Fitting a minibinder to a PIN domain protein

The starting design is a helical minibinder of 77 residues, which lays its first two helices and the loop between them against a PIN domain-containing protein from Pseudomonadota. All structures and outcomes here are computed predictions, untested by experiment.

Target sequence: MIILDTNALITFLENDQDSNEYNNLLRALSSLLGESIALPMPVVAEFIAGDQNDERTFDLVKPNSKFKKLDFDTKSALIAARVYKEYRALLKNNTPSQRPNQKVKIDIQIIGIALANGAKFIATRDKEIKRIIENLELPLTVLDFGDDSYYEQMTGKVLTESHTIQ

Starting binder: SEAERLTSDLRDLIDEVERQVAKGEFGPAGQIISHLEDLADHIEELGGDVDVFKRRLRNLRTKDEGYQAYMEAKRRQ

This is the structural model for those sequences.
């Protein structure tokens, strides 16, 4: 299972053939056809709130949509709460006066949903999501489509070695 | 050129999708195939020759549709 964050969903749906981020994302998804694509409901909500394309919005929410939708349920909330407490403790040790902002709380909800559903991958260009996963050593591989150094377009190599758990 | 770079990218992506499909991995293949068809159309608009790639994508779509039909029939049992 591959989780898309809001920026990954927008990048995929915009289909900008000249965008490096789009091509990186498309390459990552093309290499993982064994995995379904899923959207946390907070991602769906943020996308719909910012999108003015009614046809695209309807395609996303209709019953036969291509994307599985994942609720922020009790299991997800408990996992998110644990992740939040661990990350806040980590920040306090490194930057004692710093508290996670509202964006970080939403990022942790996405991570909690991903872990609750046994997702293996999250596609994101968000440095904060990547930092939370790496610093807490969460069992979730980041497909960082915002980092061109992972994607060798000239050779066509799949970057799974660079995105697998070290 | 940009058309040559995109053609190389399309070739690599089709190779990857074919390799995954050959292993029985279909997941979001229909969605990915649609994005690759759009890339082929874009390359053609830039003056590239994509006829071979369009045939390969049609073959992949046929395989995906056959897989989806097979999975549909199994769920009804």
């Amino acid at each position: 299972m591959i989780i898309l964050d809001t920026n990954a969903l927008i990048t995929f749906l915009e289909n900008d053939q000249d965008s490096n981020e789009y091509n990186n994302l498309l390459r990552a998804l093309s290499s993982l056809l064994g995995e379904s694509i899923a959207l946390p409901m907070p991602v769906v909500a943020e996308f719909i709130a910012g999108d003015q394309n009614d046809e695209r919005t309807f395609d996303l929410v209709k019953p036969n949509s291509k994307f599985k939708k994942l609720d922020f349920d009790t299991k997800s909330a408990l996992i998110a709460a644990r992740v939040y407490k661990e990350y806040r403790a980590l920040l306090k040790n490194n930057t004692p006066s710093q508290r996670p902002n509202q964006k970080v709380k939403i990022d942790i909800q996405i991570i909690g949903i991903a872990l609750a559903n046994g997702a293996k991958f999250i596609a994101t260009r968000d440095k904060e999501i990547k930092r939370i996963i790496e610093n807490l050593e969460l069992p979730l591989t980041v497909l960082d489509f915002g980092d061109d150094s992972y994607y060798e377009q000239m050779t066509g190599k799949v970057l799974t070695e660079s995105h697998t758990i070290q | 050129s940009e058309a040559e770079r995109l053609t190389s990218d399309l070739r690599d992506l089709i190779d990857e999708v074919e390799r995954q499909v050959a292993k029985g991995e279909f997941g979001p293949a229909g969605q990915i195939i649609s994005h690759l068809e759009d890339l082929a159309d874009h390359i053609e608009e830039l003056g590239g020759d994509v006829d071979v790639f369009k045939r390969r994508l049609r073959n992949l779509r046929t395989k995906d549709e056959g897989y989806q039909a097979y999975m549909e029939a199994k769920r009804r049992q």

At the centre, binder Leu13, Ile32, His35 and Leu36 gather around target Leu26. On one side, the binder's loop meets a target loop at Leu33; on the other, binder helix 2 reaches target Asn15, Gln17 and Asp18. Each trial mutates the best design so far, called the baseline.

Trial 1 is E2L. Binder Glu2, early in helix 1, lies near the similarly negative target Asp18. Could this mutation cost the binder some of its predicted grip?

Prediction: No, the grip tightens, and E2L enters the baseline. Leu2 only grazes target Asp18, so the gain probably comes from relieving charge repulsion.

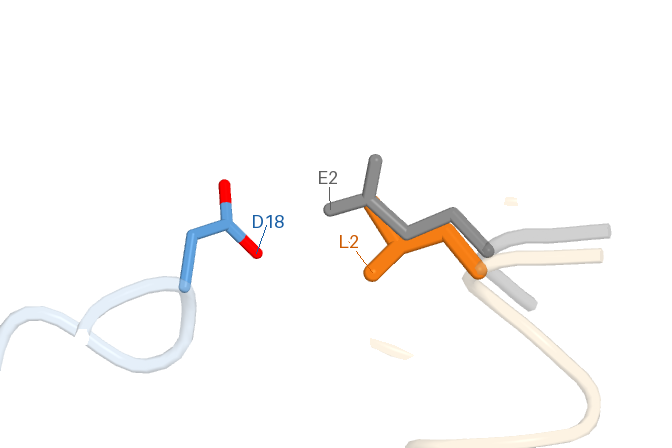
E2L beside target Asp18, with the old side chain gray, the new one orange and the target's residues blue. The close-ups each come from a single predicted structure, whose polar contacts are dashed; the text follows the consensus of the predictions, so the two can differ.

Trial 2 is E16T + H42L. Binder Glu16 in helix 1 rests on target Ser31, while His42 in helix 2 touches target Gln17 and hydrogen-bonds to Asp18. How does modelled binding shift, if at all?

Prediction: It shifts sharply downward, and the baseline stays. Thr16 contacts target Ser30 and Ser31, and Leu42 keeps target Gln17 but loses the hydrogen bond. Binder Ile32 also leaves target Leu29. The missing bond may matter, but neither mutation is tested alone.

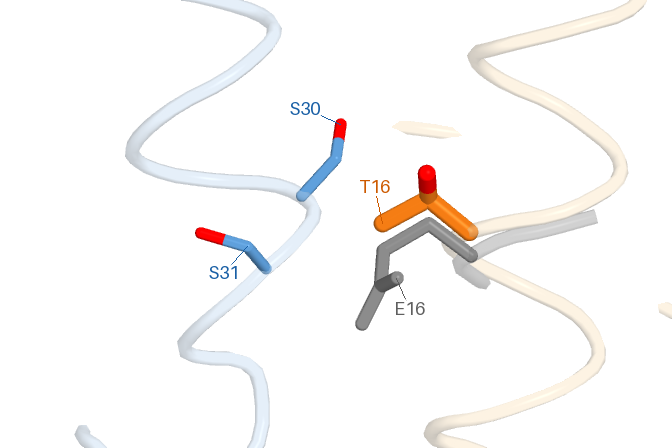
E16T with target Ser30 and Ser31.

Trial 3 is V17I + Q20E, in helix 1. Binder Val17 and Gln20 both lean on target Leu33, and Gln20 also meets target Ser31. Should we consider this variant a downgrade?

Prediction: Yes, a downgrade, and it is set aside. Ile17 adds target Ser30 and Glu20 bonds to the backbone of target Leu33, but binder Leu36 loses target Leu26. The added contacts may not repay that loss or the cost of placing a charge beside leucine.

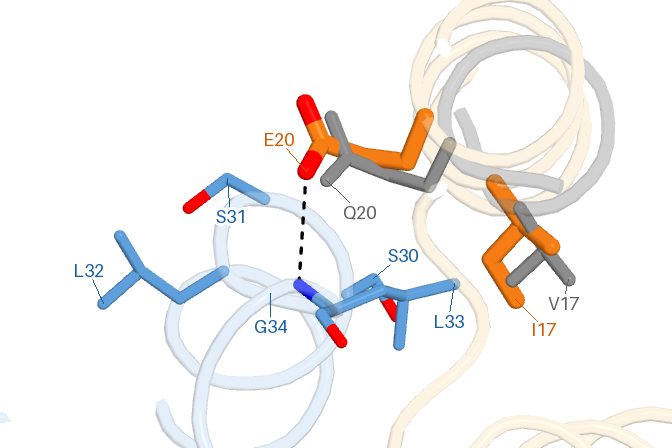
Q20E and V17I along target Ser30 through Gly34.

Trial 4 is D9P. Binder Asp9, in helix 1, forms a salt bridge with target Arg27. Would you expect the mutation to be affinity-enhancing, affinity-reducing or neutral?

Prediction: Affinity-reducing, so the baseline stands. Pro9 has no lasting target contact, although binder His35 gains a hydrogen bond to target Asn15. Proline removes a polar side chain and, lacking a backbone NH, probably strains the helix.

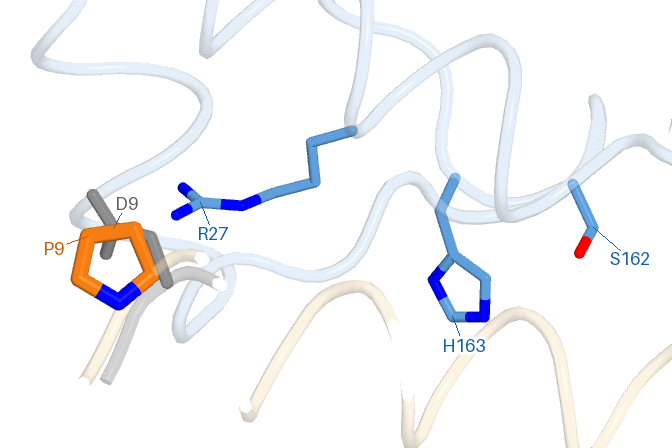
D9P with target Arg27, Ser162 and His163.

Trial 5 is L13A. Binder Leu13, midway along helix 1, nestles against target Leu26 and Arg27. Could alanine cost some of the modelled grip?

Prediction: Yes, the grip loosens greatly, and leucine stays. Ala13 only brushes target Ser30, and the binder shifts, bringing its Glu16 and Val17 against that serine. Leucine's bulk appears to seat the helix.

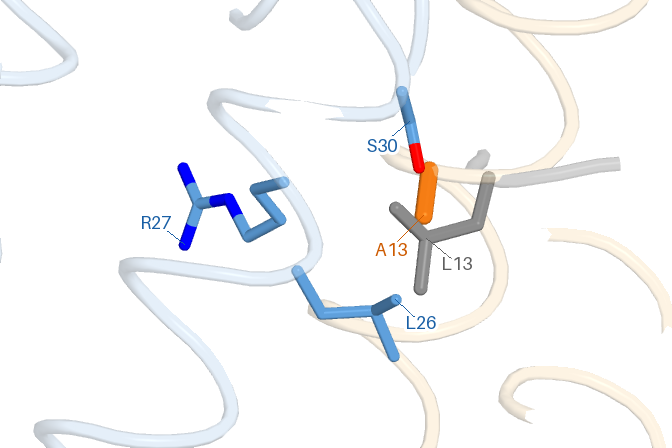
L13A with target Leu26, Arg27 and Ser30.

Trial 6 is E16D + F26T + H35L. Binder Glu16 touches target Ser31, and Phe26 in the loop skims target Leu33. Binder His35, in helix 2, sits among target Phe12, Asn15, Tyr22 and Leu26, hydrogen-bonding to the tyrosine. Which way, if either, does computed binding move?

Prediction: Far downward, and nothing is kept. The binder cannot be placed reliably, so there are no new contacts to interpret. Losing histidine's fit is a plausible cause, though the other mutations may contribute.

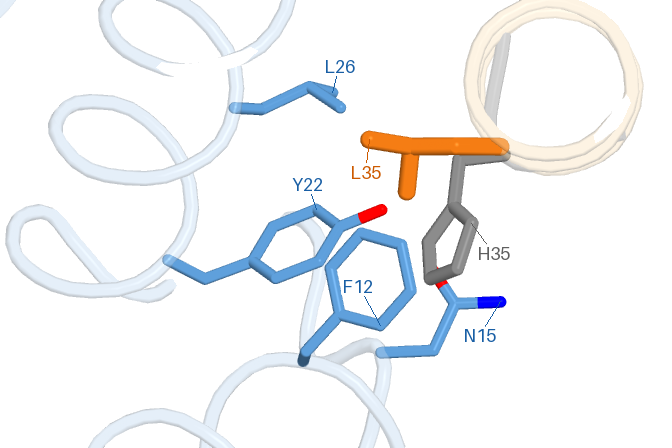
H35L laid onto the earlier design's pose, with target Phe12, Asn15, Tyr22 and Leu26.

Trial 7 is Q20E + A29L. Binder Gln20 lies against target Ser31 and Leu33, while Ala29, at the start of helix 2, hardly reaches that leucine. Is this a step down from the baseline?

Prediction: Yes, a step down, and it is dropped. Glu20 again bonds to the backbone of target Leu33, and binder Val17 gains target Ser30, but Leu29 adds no real packing. Q20E also features in trial 3, which suggests, without proving, that a negative charge is unwelcome here.

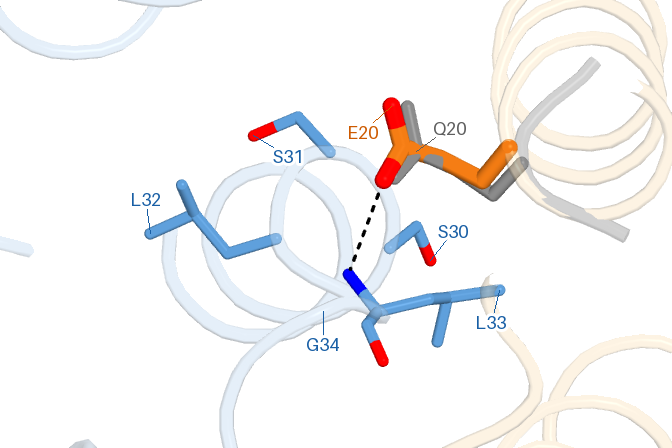
Q20E along target Ser30 through Gly34.

Trial 8 is D9N, which puts an amide where binder Asp9 pairs with target Arg27. How would you classify its predicted effect on affinity: enhancing, reducing or neutral?

Prediction: Neutral, and the baseline is unchanged. Asn9 hydrogen-bonds to target Asn23 and Arg27, apparently making up for the salt bridge in a way proline cannot.

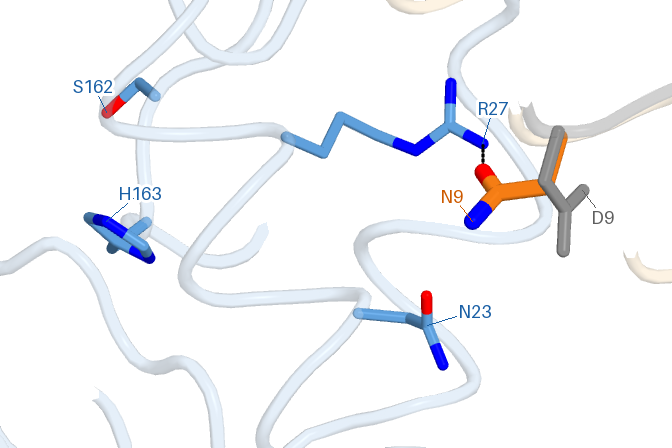
D9N with target Asn23, Arg27, Ser162 and His163.

Trial 9 is R5N + H35V. Binder Arg5 in helix 1 has no persistent partner on the target, while His35 bonds to target Tyr22 and fits against Phe12, Asn15 and Leu26. Could the pair loosen the predicted grip?

Prediction: Yes, severely, and both are discarded. No dependable bound arrangement emerges. H35V is the likelier cause, since valine is short and its side chain cannot hydrogen-bond.

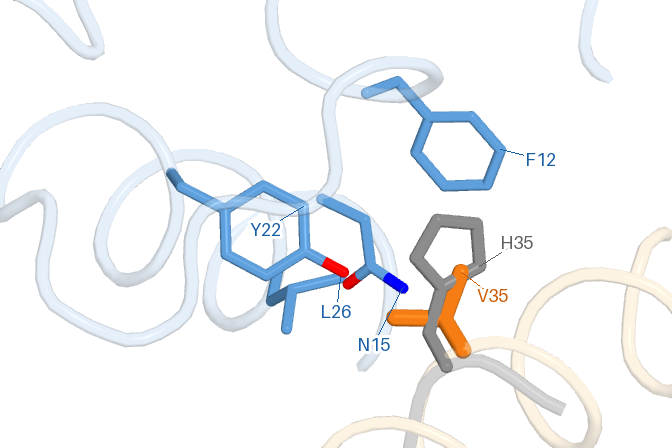
H35V with target Phe12, Asn15, Tyr22 and Leu26.

Trial 10 is Q20Y + E25V + H35F. Binder Gln20 contacts target Ser31 and Leu33, Glu25 in the loop covers target Leu33 and Gly34, and His35 occupies its site beside target Tyr22. Can you tell how modelled binding shifts, if it does?

Prediction: It falls steeply, and the baseline holds. The binder's placement is again uncertain. An aromatic ring may be insufficient without histidine's polar nitrogens, although the accompanying mutations cloud that inference.

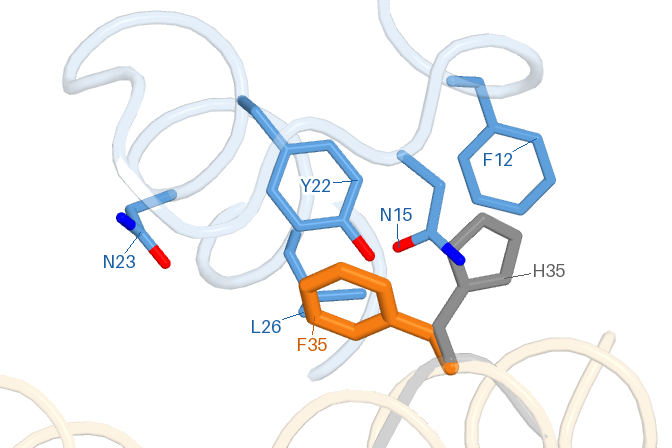
H35F laid onto the earlier design's pose, with target Phe12, Asn15, Tyr22, Asn23 and Leu26.

Trial 11 is D9N + P28N. Binder Asp9 pairs with target Arg27, and Pro28 in the loop rests on target Leu33 and Ile37. Should this count as a downgrade?

Prediction: No, an upgrade, and both mutations join the baseline. Asn9 bonds as in trial 8. Asn28 keeps proline's contacts, bonds to the backbone of target Leu32 and Glu35, and forms a backbone-to-backbone hydrogen bond with target Leu33. Binder Ala29 and Ile32 also settle onto that leucine. Since D9N alone is neutral, P28N probably supplies the gain, perhaps by providing the backbone NH that proline lacks.

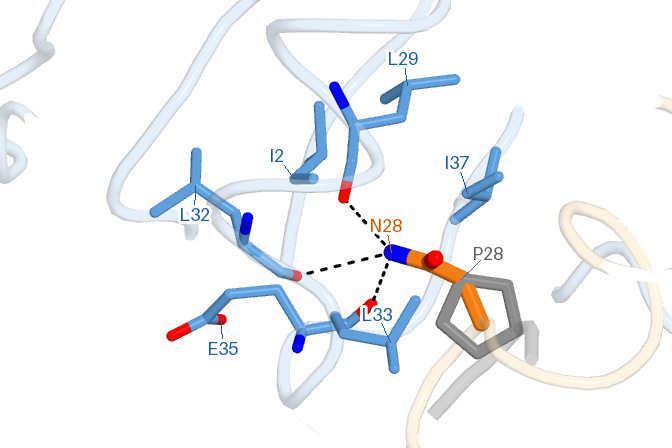
P28N with target Leu29, Leu32, Leu33, Glu35 and Ile37.

Trial 12 is G27V + N28I + Q31L. Binder Gly27 and Asn28 both pair their backbones with target Leu33, and the asparagine also bonds to target Leu32 and Glu35. Binder Gln31, in helix 2, currently touches target Phe12 and Lys66. Is the expected effect affinity-enhancing, affinity-reducing or neutral?

Prediction: Affinity-enhancing, and all three are carried forward. The backbone pairing survives, though asparagine's side-chain bonds go. Val27 lies along target Gly34, Glu35 and Ser36, Ile28 against target Leu33, Ser36 and Ile37, and Leu31 on target Phe12. Binder Ile32 gains target Phe12 and Ser30, while binder Ala29 releases target Leu33. Broader nonpolar packing may explain the gain, but no single mutation can claim it.

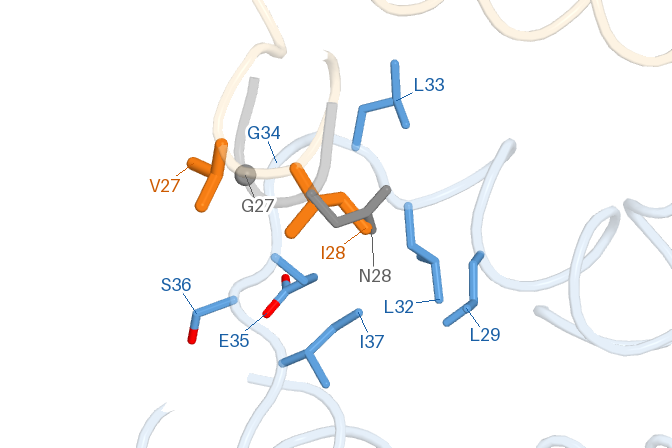
N28I and G27V with target Leu29 and Leu32 through Ile37.

Trial 13 is A3L + D12A + K54R. Binder Ala3 in helix 1 and Lys54 in helix 3 make no regular target contact, and Asp12 in helix 1 just grazes target Arg27. Could these mutations cost any computed grip?

Prediction: No, the grip stays about as before, and the baseline is retained. None of the new side chains engages the target steadily, which probably explains the indifference, though binder Leu2 now rests on target Asp18.

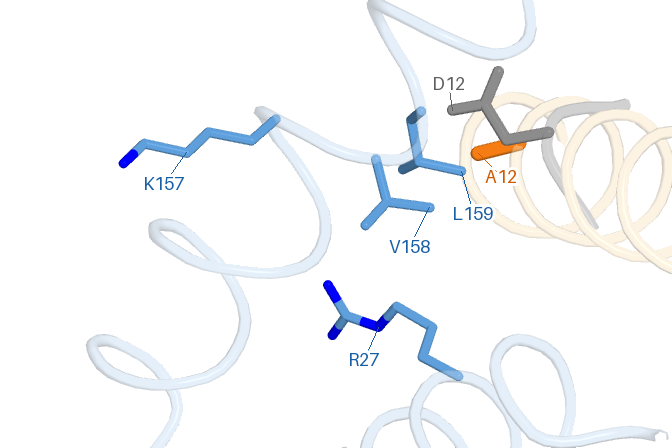
D12A with target Arg27, Lys157, Val158 and Leu159.

Trial 14 is L13K + F26L. Binder Leu13 sits against target Leu26 and Arg27, and Phe26 lightly touches target Leu33. What happens to predicted binding?

Prediction: It shifts downward, and neither mutation is kept. Lys13 preserves leucine's contacts and bonds to target Asn23, but brings positive charge near target Arg27, and binder Asn9 loses its own bond to Asn23. The binder's new Leu26 remains marginal. Repulsion and competition from lysine are the likely, though unisolated, causes.

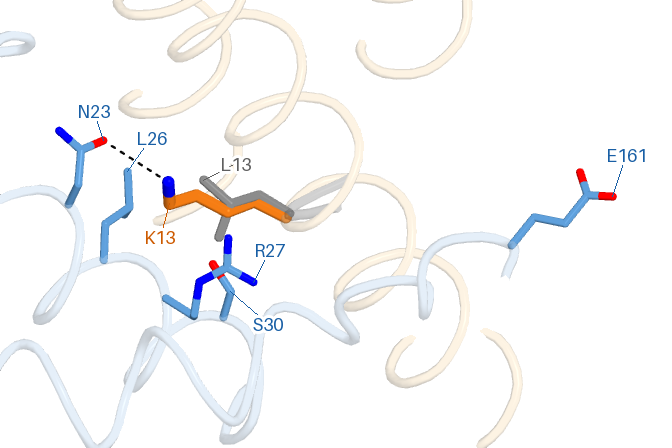
L13K with target Asn23, Leu26, Arg27, Ser30 and Glu161.

Trial 15 is L6I + V17I + L39M. In binder helix 1, Leu6 skims target Gln17, Asp18 and Asn23, and Val17 meets target Leu33. In helix 2, Leu39 touches target Gln17. Is this variant a downgrade from the baseline?

Prediction: No, essentially a lateral move, and it is not adopted. Ile6 settles on target Gln17, Ile17 adds target Ser30, Met39 adds target Tyr22, and binder Arg5 forms a salt bridge with target Asp18. Losses may offset these gains: binder Ile32 and Leu36 leave target Ser30 and Leu26 respectively, and binder His42 loses its bond to target Asp18.

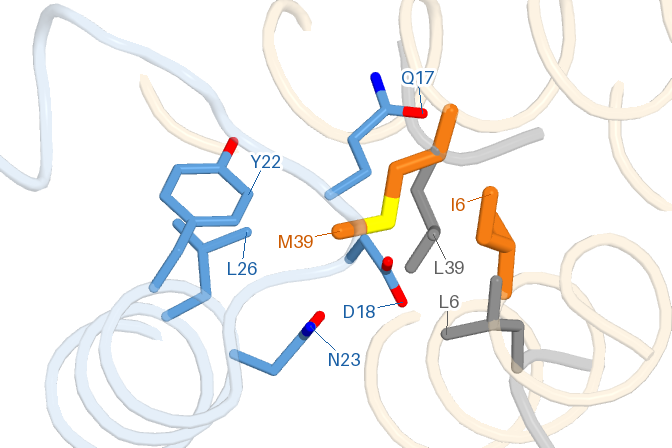
L39M and L6I with target Gln17, Asp18, Tyr22, Asn23 and Leu26.

The best design is that of trial 12, carrying E2L + D9N + G27V + P28I + Q31L relative to the start. It is predicted to bind far better than the starting design, with a confidently modelled interface.

Final binder: SLAERLTSNLRDLIDEVERQVAKGEFVIAGLIISHLEDLADHIEELGGDVDVFKRRLRNLRTKDEGYQAYMEAKRRQ

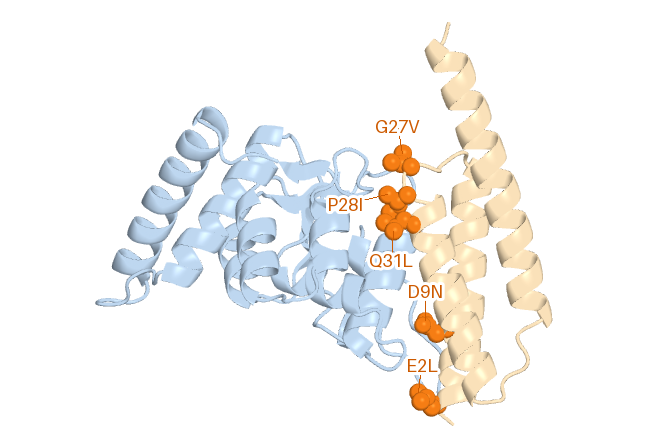
The whole final complex, with the target pale blue, the binder pale orange and side chains that differ from the start as orange spheres.

What, then, does this target want? The predictions favor a nonpolar centre, with binder Leu13, Ile32 and Leu36 around target Leu26, and binder His35 bonding to target Tyr22. Every variant lacking that histidine fares far worse, although each carries other mutations. Along the target's Leu33 loop, they favor backbone hydrogen bonds from binder positions 27 and 28, with branched nonpolar side chains there and at 31, supported as a group. At the rim, they favor an uncharged residue such as leucine at binder position 2, aspartate or asparagine at 9, and probably the retention of Gln20 and His42.

The binder features they disfavor are proline at 9 and probably 28, a small side chain at 13, like charges facing target Asp18 or Arg27, and, less certainly, glutamate at 20.